The target was the ATP-dependent Clp protease proteolytic subunit from Atlantibacter, or possibly one domain of it. Its binding site centred on a strand near the N-terminus and an adjoining, partly hydrophobic surface near the C-terminus. A 65-residue minibinder paired its last strand with that target strand and laid a helix and a loop alongside. All structures and binding changes described here were predicted computationally, not observed in experiments.

Target sequence: MRKIAVSLITLLGLCSFGSYGQLIEMKTQRLTPLDVSTIKVVYSAPVTNSSIADLMKALDGITMNYPNTKQVSLYINSPGGDMDAGYAGYSAIKNFSLPVETVNLSQVASAATLLYCAAQNRRSMPDAFFLLHPAALPMNNVSGELKPNDIKTLSQSLSIGNNLFASIYKQCTKYDAAALDTILSSEANRKLLYFNEAQTQGLITQTATDMKPVDVAYYIN

Starting binder sequence: MYIIRFEGENKVYEYEDYDEVRDAYLELRRRYLSGDDFDEDGYRLMLALFYALQEPDFQDVIRHS

Predicted complex (target, then binder):
């Protein structure tokens, strides 16, 4: 209304709507909560504090409202993002009290691999891919002046991220320490894995590729 | 009947059938793409309607965030 037609295109295209994700729950009108057996959560977003907060809110809501759930399927389509947010999501999934699987819906890359690896049961769509690569720092962590201690601090931050990847990949893949060191030492050595290679390396643990109907759906964007 | 609710808000959006959901979505999408008379509540509703169109058997829709 008042200034939205002109200012909204300029300002909202740059700032407002891009800053907020959403969490949507969908179900039939006559569904009794205690009869809910299967739930999907579709995480289709970059890994951010906001999208991970929505994931944790969905998981908590499932525990509170649908305690008889027999299976939660967390479908992931994400390029990654914030490593600290990714670890928080990893912890939330790892500590989730109901049966859960993770499913690569299209792309599971970088920090999103932490989410995927948090479940013991792991599936993938047949043409989806995984990307394992070194930790990186966003450009906004770099000041206008770099002194010797700044280089040391940046290097330590990268080492922390790579050690987290290494620790988790040791548990959810068959890569040995030497292979992981190679992958995590340079972007040139990144691993782009499709279904067959991801299964060979232990990342995918189950062969089924179907998406079955569920009683309740959550969407995170 | 489709029911769309926003957690913590009193307003409820009701649509008789799939065609009403589609028409409401398309109108909000038109306003969004043109910048005409559009705000954050309209954007949230537009996205909720989009998901209602993708999952037509799920007629109870709750936006939590």
């Amino acid at each position: 209304m008042r200034k939205i037609a002109v200012s909204l295109i300029t300002l909202l295209g740059l700032c407002s709507f891009g800053s907020y994700g959403q969490l949507i729950e969908m179900k039939t009108q006559r569904l009794t909560p205690l009869d809910v057996s299967t739930i999907k959560v579709v995480y289709s977003a970059p890994v951010t504090n906001s999208s991970i907060a929505d994931l944790m809110k969905a998981l908590d809501g499932i525990t509170m409202n649908y305690p008889n759930t027999k299976q939660v399927s967390l479908y992931i389509n994400s390029p990654g993002g914030d490593m600290d947010a990714g670890y928080a999501g990893y912890s939330a999934i790892k500590n989730f009290s109901l049966p859960v699987e993770t499913v690569n819906l299209s792309q599971v890359a970088s920090a999103a691999t932490l989410l995927y690896c948090a479940a013991q049961n792991r599936r993938s769509m047949p043409d989806a891919f995984f990307l394992l690569h070194p930790a990186a720092l966003p450009m906004n962590n770099v000041s206008g002046e770099l002194k010797p201690n700044d280089i040391k601090t940046l290097s330590q931050s990268l080492s922390i991220g790579n050690n987290l990847f290494a620790s988790i990949y040791k548990q959810c893949t068959k890569y040995d320490a030497a292979a992981l060191d190679t992958i995590l030492s340079s972007e040139a050595n990144r691993k782009l894995l499709y279904f067959n290679e991801a299964q060979t390396q232990g990342l995918i643990t189950q062969t089924a590729t179907d998406m079955k109907p569920v009683d309740v759906a959550y969407y995170i964007n | 009947m489709y029911i769309i609710r926003f957690e913590g808000e009193n307003k409820v959006y009701e649509y008789e059938d799939y065609d009403e959901v589609r028409d409401a979505y398309l109108e909000l999408r038109r306003r969004y793409l043109s910048g005409d008379d559009f705000d954050e509540d309209g954007y949230r509703l537009m996205l909720a309607l989009f998901y209602a169109l993708q999952e037509p058997d799920f007629q109870d829709v709750i936006r939590h965030s």

Each round tested one substitution in the reference, meaning the best design so far, which was initially the starting binder.

## Round 1: Glu55Val

Binder Glu55, in the loop after the second helix, was replaced by valine. The glutamate had packed against target Met26 and Tyr219, hydrogen-bonded to that tyrosine and formed a salt bridge with Lys40. Predicted binding was greatly reduced. The variant could not be placed reliably on the target, probably because a short, nonpolar side chain could supply neither the charge pairing nor the hydrogen bond.

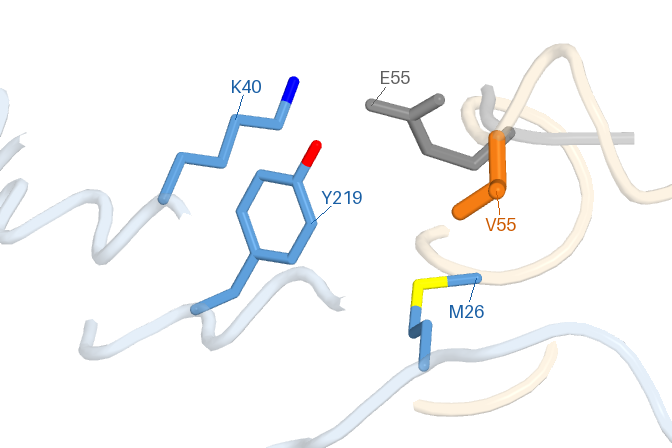
Glu55Val laid onto the reference pose, with the old side chain gray, the new one orange, and target Met26, Lys40 and Tyr219 blue. Only one of the repeated predictions is pictured each time, with dashes for its possible hydrogen bonds; the text goes by what most predictions agree on, which may be fewer bonds.

## Round 2: Asp60Asn

In the binder's pairing strand, asparagine replaced Asp60, which had shared a backbone hydrogen bond with target Lys27 and rested against Lys27 and Gln29. The modelled interaction got much weaker, and no dependable pose emerged. Since asparagine is similar in size but neutral, a negative charge near Lys27 may have mattered, even without a defined salt bridge.

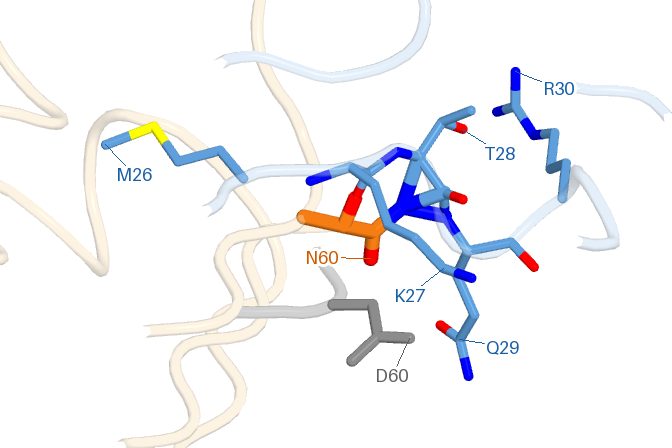
Asp60Asn beside target Met26, Lys27, Thr28, Gln29 and Arg30.

## Round 3: His64Arg

Binder His64, just beyond that strand, became arginine. It had contacted target Leu23 and Lys57 and hydrogen-bonded to Glu25 and the Leu23 backbone. Computed binding went down sharply, leaving the binder's placement uncertain. A long, positively charged side chain may have been repelled by Lys57 or fitted poorly where a flat ring had sat.

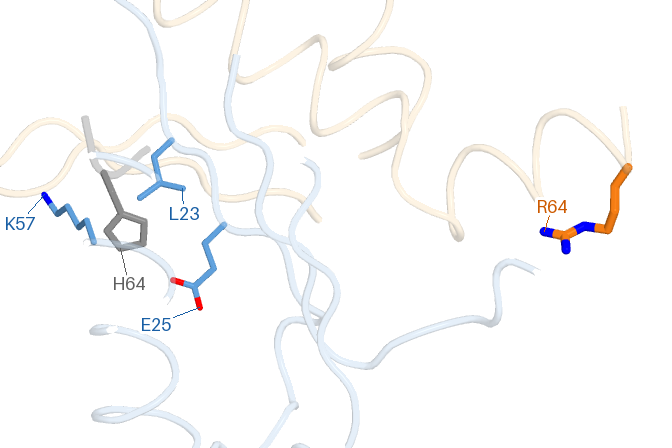
His64Arg laid onto the reference pose, with target Leu23, Glu25 and Lys57.

## Round 4: Phe38Tyr

Tyrosine was substituted for Phe38, a binder loop residue lying against target Phe17. Predicted binding was essentially unchanged, and the reference was retained. The pose shifted and Tyr38 found no lasting contact, while binder Ile3 gained packing with target Gln29 and binder Tyr51 lost packing with target Asn221. The original aromatic contact apparently contributed little, or its loss was offset.

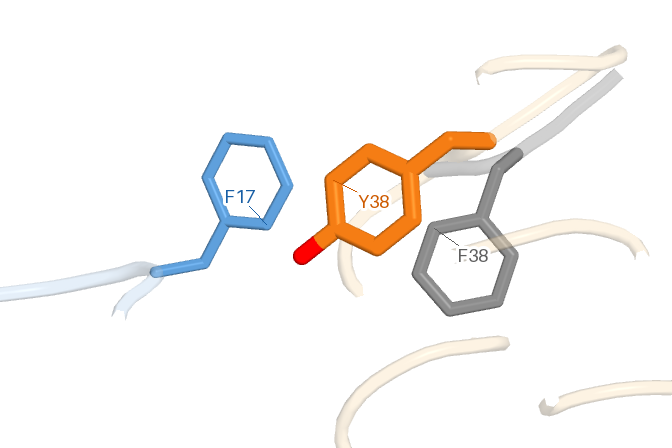
Phe38Tyr near target Phe17, with the old binder laid onto the new pose.

## Round 5: Phe38Met

The same phenylalanine beside target Phe17 was next changed to methionine. Computed binding stayed about level. The binder again moved, and Met38 made no consistent contact, suggesting that this position did not need an aromatic ring.

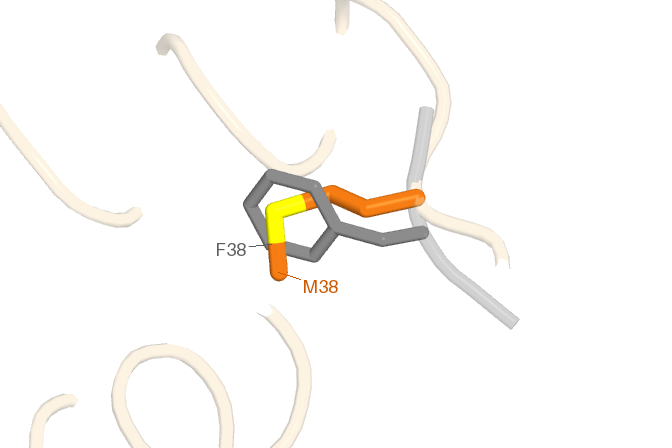
Phe38Met, with the old binder laid onto the new pose and no target residue close enough to draw.

## Round 6: Ser65Phe

The binder's terminal Ser65, hydrogen-bonded to target Asp54, was exchanged for phenylalanine. The substitution was computed to be unfavorable. No trustworthy pose was obtained, but a bulky ring with no hydroxyl was plausibly a poor partner for this charged patch.

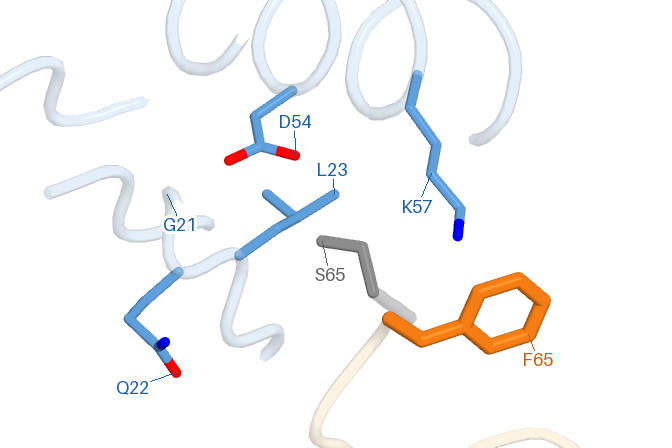
Ser65Phe with target Gly21, Gln22, Leu23, Asp54 and Lys57.

## Round 7: Phe58Leu

Leucine replaced Phe58 in the loop leading into the binder's pairing strand. The ring had sat among target Met26, Lys27, Thr28, Val214 and Ala217. The variant was predicted to bind much more tightly and became the reference. Leu58 kept those neighbours and also reached Asp215, although in the shifted pose binder Ile62 no longer packed against target Glu25. Leucine, still hydrophobic but smaller and more flexible, probably fitted better between the target's N-terminal and C-terminal segments.

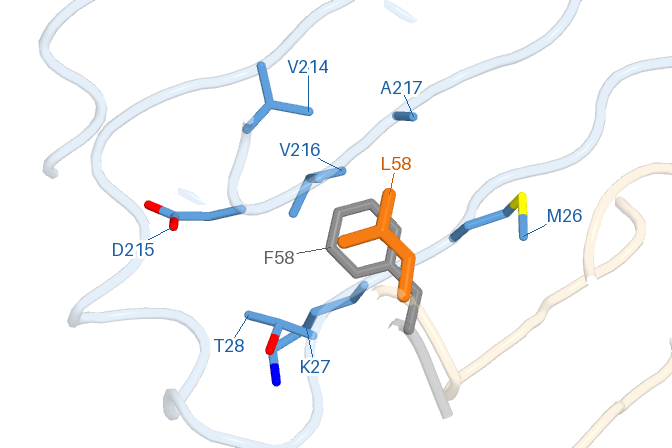
Phe58Leu among target Met26 to Thr28 and Val214 to Ala217.

## Round 8: Asp60Leu

Binder Asp60, still packed against and backbone-bonded to target Lys27, was changed to leucine. Predicted binding was reduced, and aspartate was kept. Leu60 preserved both interactions, but the pose moved and binder Gln59 lost its packing with target Gln29. As with asparagine, removing the negative charge beside Lys27 was a likely cause.

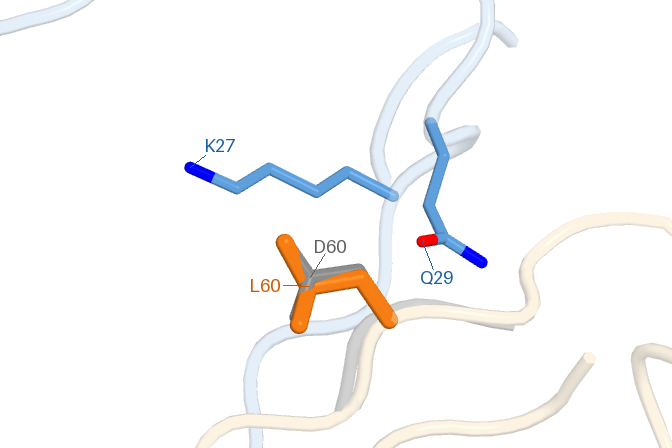
Asp60Leu next to target Lys27 and Gln29.

## Round 9: Leu58Val

Valine took the place of binder Leu58, which had touched target Met26, Lys27, Thr28, Val214, Asp215 and Ala217. Computed binding went down steeply, and the complex could not be modelled with confidence. Valine, shorter and branched close to the backbone, presumably could not fill the space. Together with the phenylalanine result, this suggested that size and shape mattered beyond hydrophobicity alone.

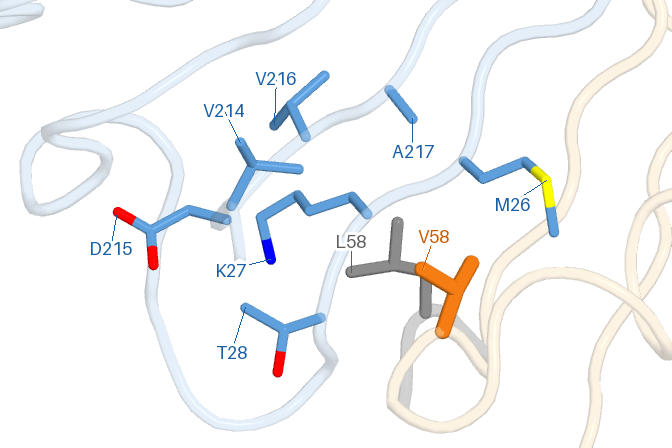
Leu58Val laid onto the reference pose, with target Met26 to Thr28 and Val214 to Ala217.

## Round 10: Phe50Lys

Phe50, in the binder's second helix and without a stable target contact, became lysine. The modelled interaction was about as strong as before. Lys50 did not engage the target either, which probably explained why so different a side chain was tolerated.

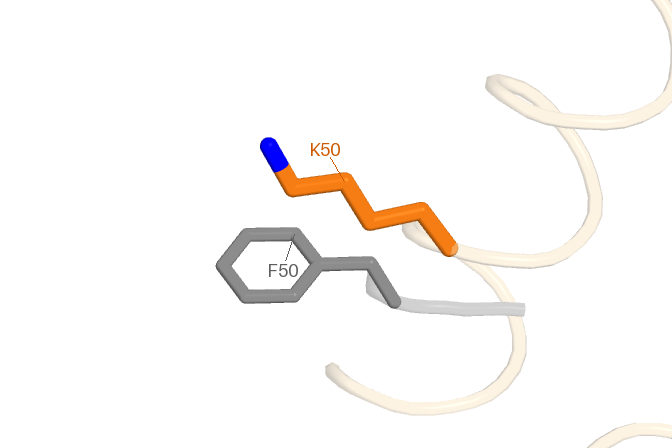
Phe50Lys, with no target residue near enough to be shown.

## Round 11: His64Tyr

Tyrosine replaced binder His64, which had lain against target Leu23 and Lys57 and hydrogen-bonded to Glu25 and the Leu23 backbone. There was no appreciable change in predicted binding, so histidine stayed. Tyr64 maintained these interactions and added packing with Glu25, while the pose shifted and binder Ser65 lost a backbone hydrogen bond to target Lys57. Unlike arginine, another polar ring seemed able to do the same job.

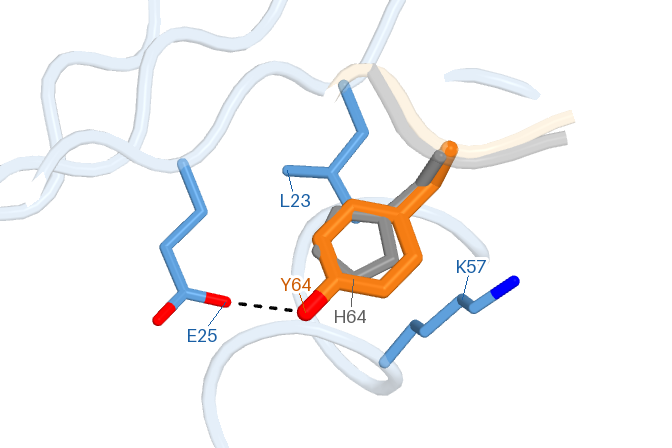
His64Tyr with target Leu23, Glu25 and Lys57, the old binder laid onto the new pose.

## Round 12: Glu7Asp

Binder Glu7, a loop residue salt-bridged to target Lys57, was shortened to aspartate. The substitution was computed to be roughly neutral and was not retained. In the adjusted pose Asp7 had no persistent partner, implying that the bridge added little, as is common for charge pairs exposed to water.

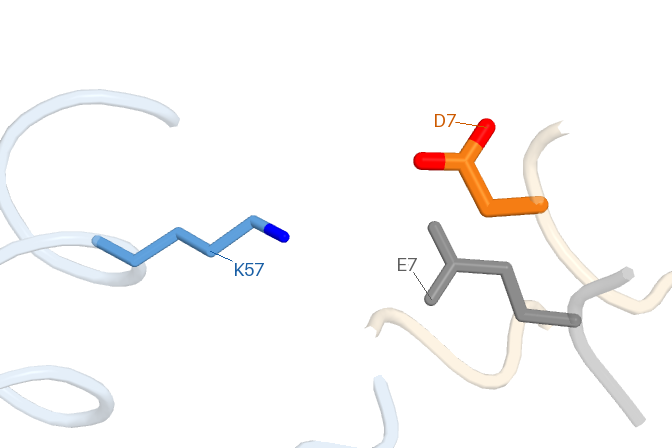
Glu7Asp and target Lys57.

## Round 13: Arg63Ile

At the end of the binder's pairing strand, isoleucine replaced Arg63, which had hydrogen-bonded to target Gln22 and packed against Gln22 and Ile24. Predicted binding was improved, and this variant, which also carried Leu58, became the reference. Ile63 itself only grazed target Leu23. As the pose shifted, however, binder Arg44 took up packing and hydrogen bonding with target Gln22, and binder Leu47 reached target Ile24. The benefit therefore seemed indirect, with removal of the long arginine perhaps letting the second helix settle against the target strand.

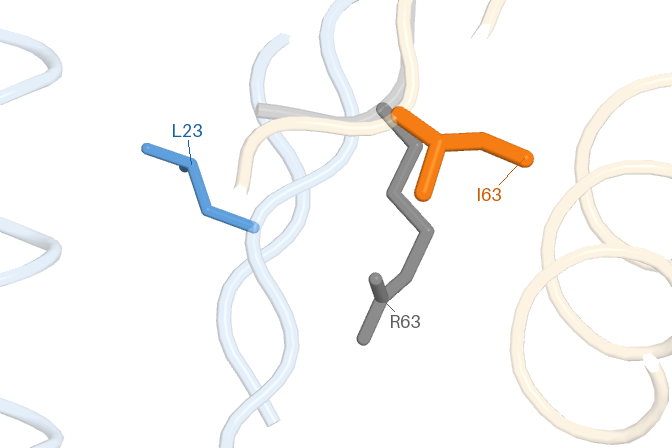
Arg63Ile near target Leu23, with the old binder laid onto the new pose.

## Round 14: Ala52Ile

Ala52, in the binder's second helix and only marginally in contact with target Met26, was enlarged to isoleucine. Computed binding held steady, and alanine remained. Ile52 packed against Met26, but binder Glu55 lost packing with target Met26 and Tyr219, as did binder Tyr32 with target Phe17. The gain and losses may have cancelled.

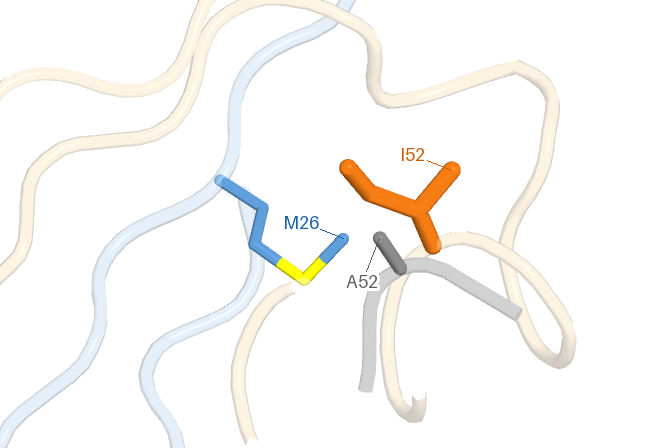
Ala52Ile beside target Met26.

## Round 15: Phe50Ala

Binder Phe50, still lacking a regular partner on the target, was cut back to alanine. The variant was predicted to bind about as tightly as the reference. Ala50 likewise formed no stable contact, supporting the inference from lysine that this side chain contributed little to the interface.

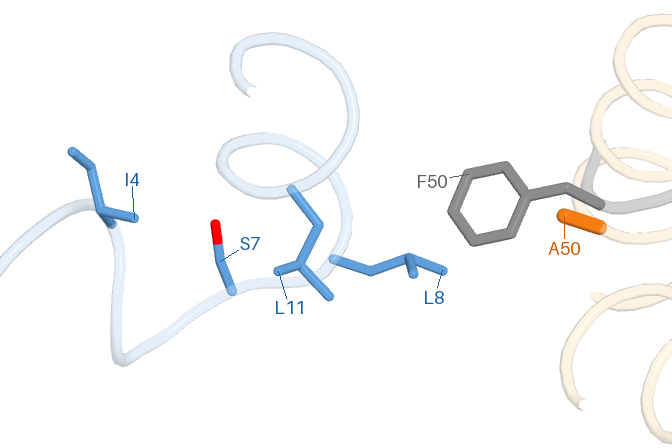
Phe50Ala with target Ile4, Ser7, Leu8 and Leu11.

## Round 16: Ile62Thr

Threonine replaced binder strand residue Ile62, which in this reference both packed against target Glu25 and shared a backbone hydrogen bond with it. Predicted binding was effectively unchanged. Thr62 lost the packing but kept the bond, so backbone pairing appeared to be this position's main contribution.

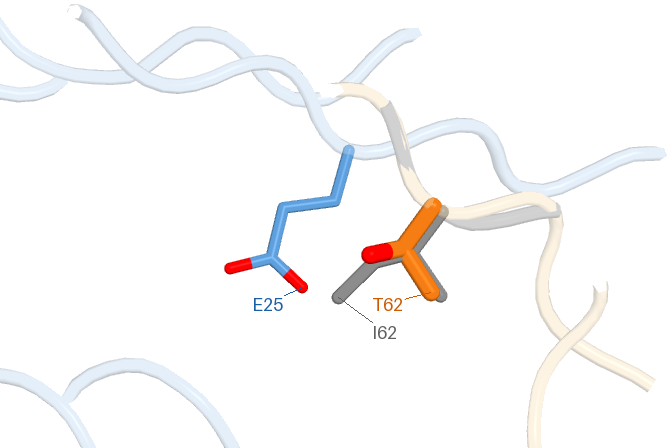
Ile62Thr alongside target Glu25.

## Round 17: Glu7Asp

Binder Glu7, still paired with target Lys57, was again changed to aspartate, now in the design containing Ile63. The modelled interaction got neither clearly stronger nor weaker. The shorter side chain once more lost the salt bridge, which thus seemed dispensable in both backgrounds.

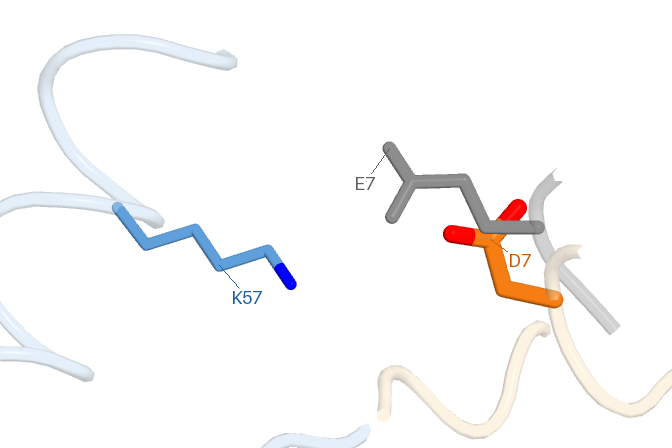
Glu7Asp shown with target Lys57.

## Round 18: Tyr43Ile

Tyr43, in the binder's second helix and just brushing target Gln22, became isoleucine. Computed binding remained much the same, and the reference stood. Ile43 packed against target Tyr20, and binder Tyr18 against target Arg2. Meanwhile, binder Arg44 lost its hydrogen bond to target Gln22, and binder Tyr32 and Ala48 lost packing with target Phe17 and Ile24, respectively. The exchange was apparently an even one.

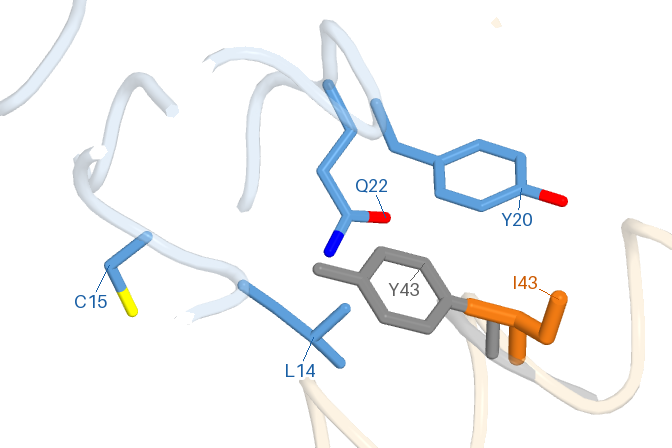
Tyr43Ile with target Leu14, Cys15, Tyr20 and Gln22.

## The final design and the target's preferences

The best design overall was Phe58Leu/Arg63Ile. It was predicted to bind much more tightly than the starting binder, and its interface was modelled with confidence.

Final binder sequence: MYIIRFEGENKVYEYEDYDEVRDAYLELRRRYLSGDDFDEDGYRLMLALFYALQEPDLQDVIIHS

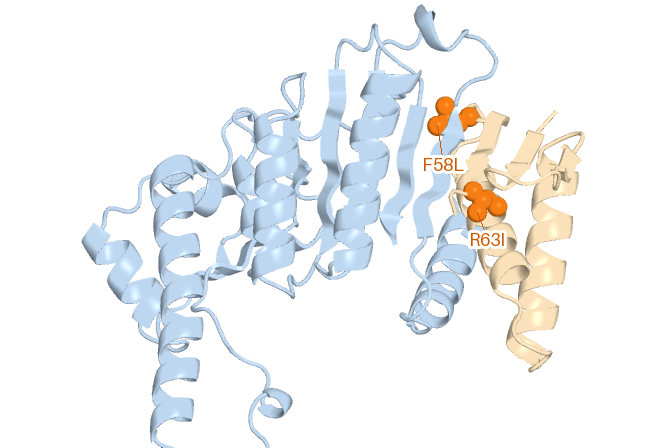
The final complex, with the target pale blue, the binder pale orange and the Phe58Leu/Arg63Ile side chains as orange spheres.

The predictions favored a binder whose residues 59, 60, 62 and 64 paired through the backbone with target Lys27, Glu25 and Leu23, while its second helix covered target Gln22, Ile24 and Met26. Within that frame, they favored leucine at binder position 58 over both the larger phenylalanine and the shorter valine. They also favored glutamate at 55, reaching target Lys40 and Tyr219, aspartate at 60 beside target Lys27, and a polar ring, histidine or tyrosine, at 64. At 63, isoleucine was preferred to arginine, probably because it left room for binder Arg44 and Leu47 to engage the target.

Computed binding suffered when the acidic side chain at binder position 55 or 60 was removed, when arginine occupied 64, or when phenylalanine replaced the small, polar Ser65. Binder positions 7, 38, 43, 50, 52 and 62 tolerated the substitutions tried but offered no predicted gain.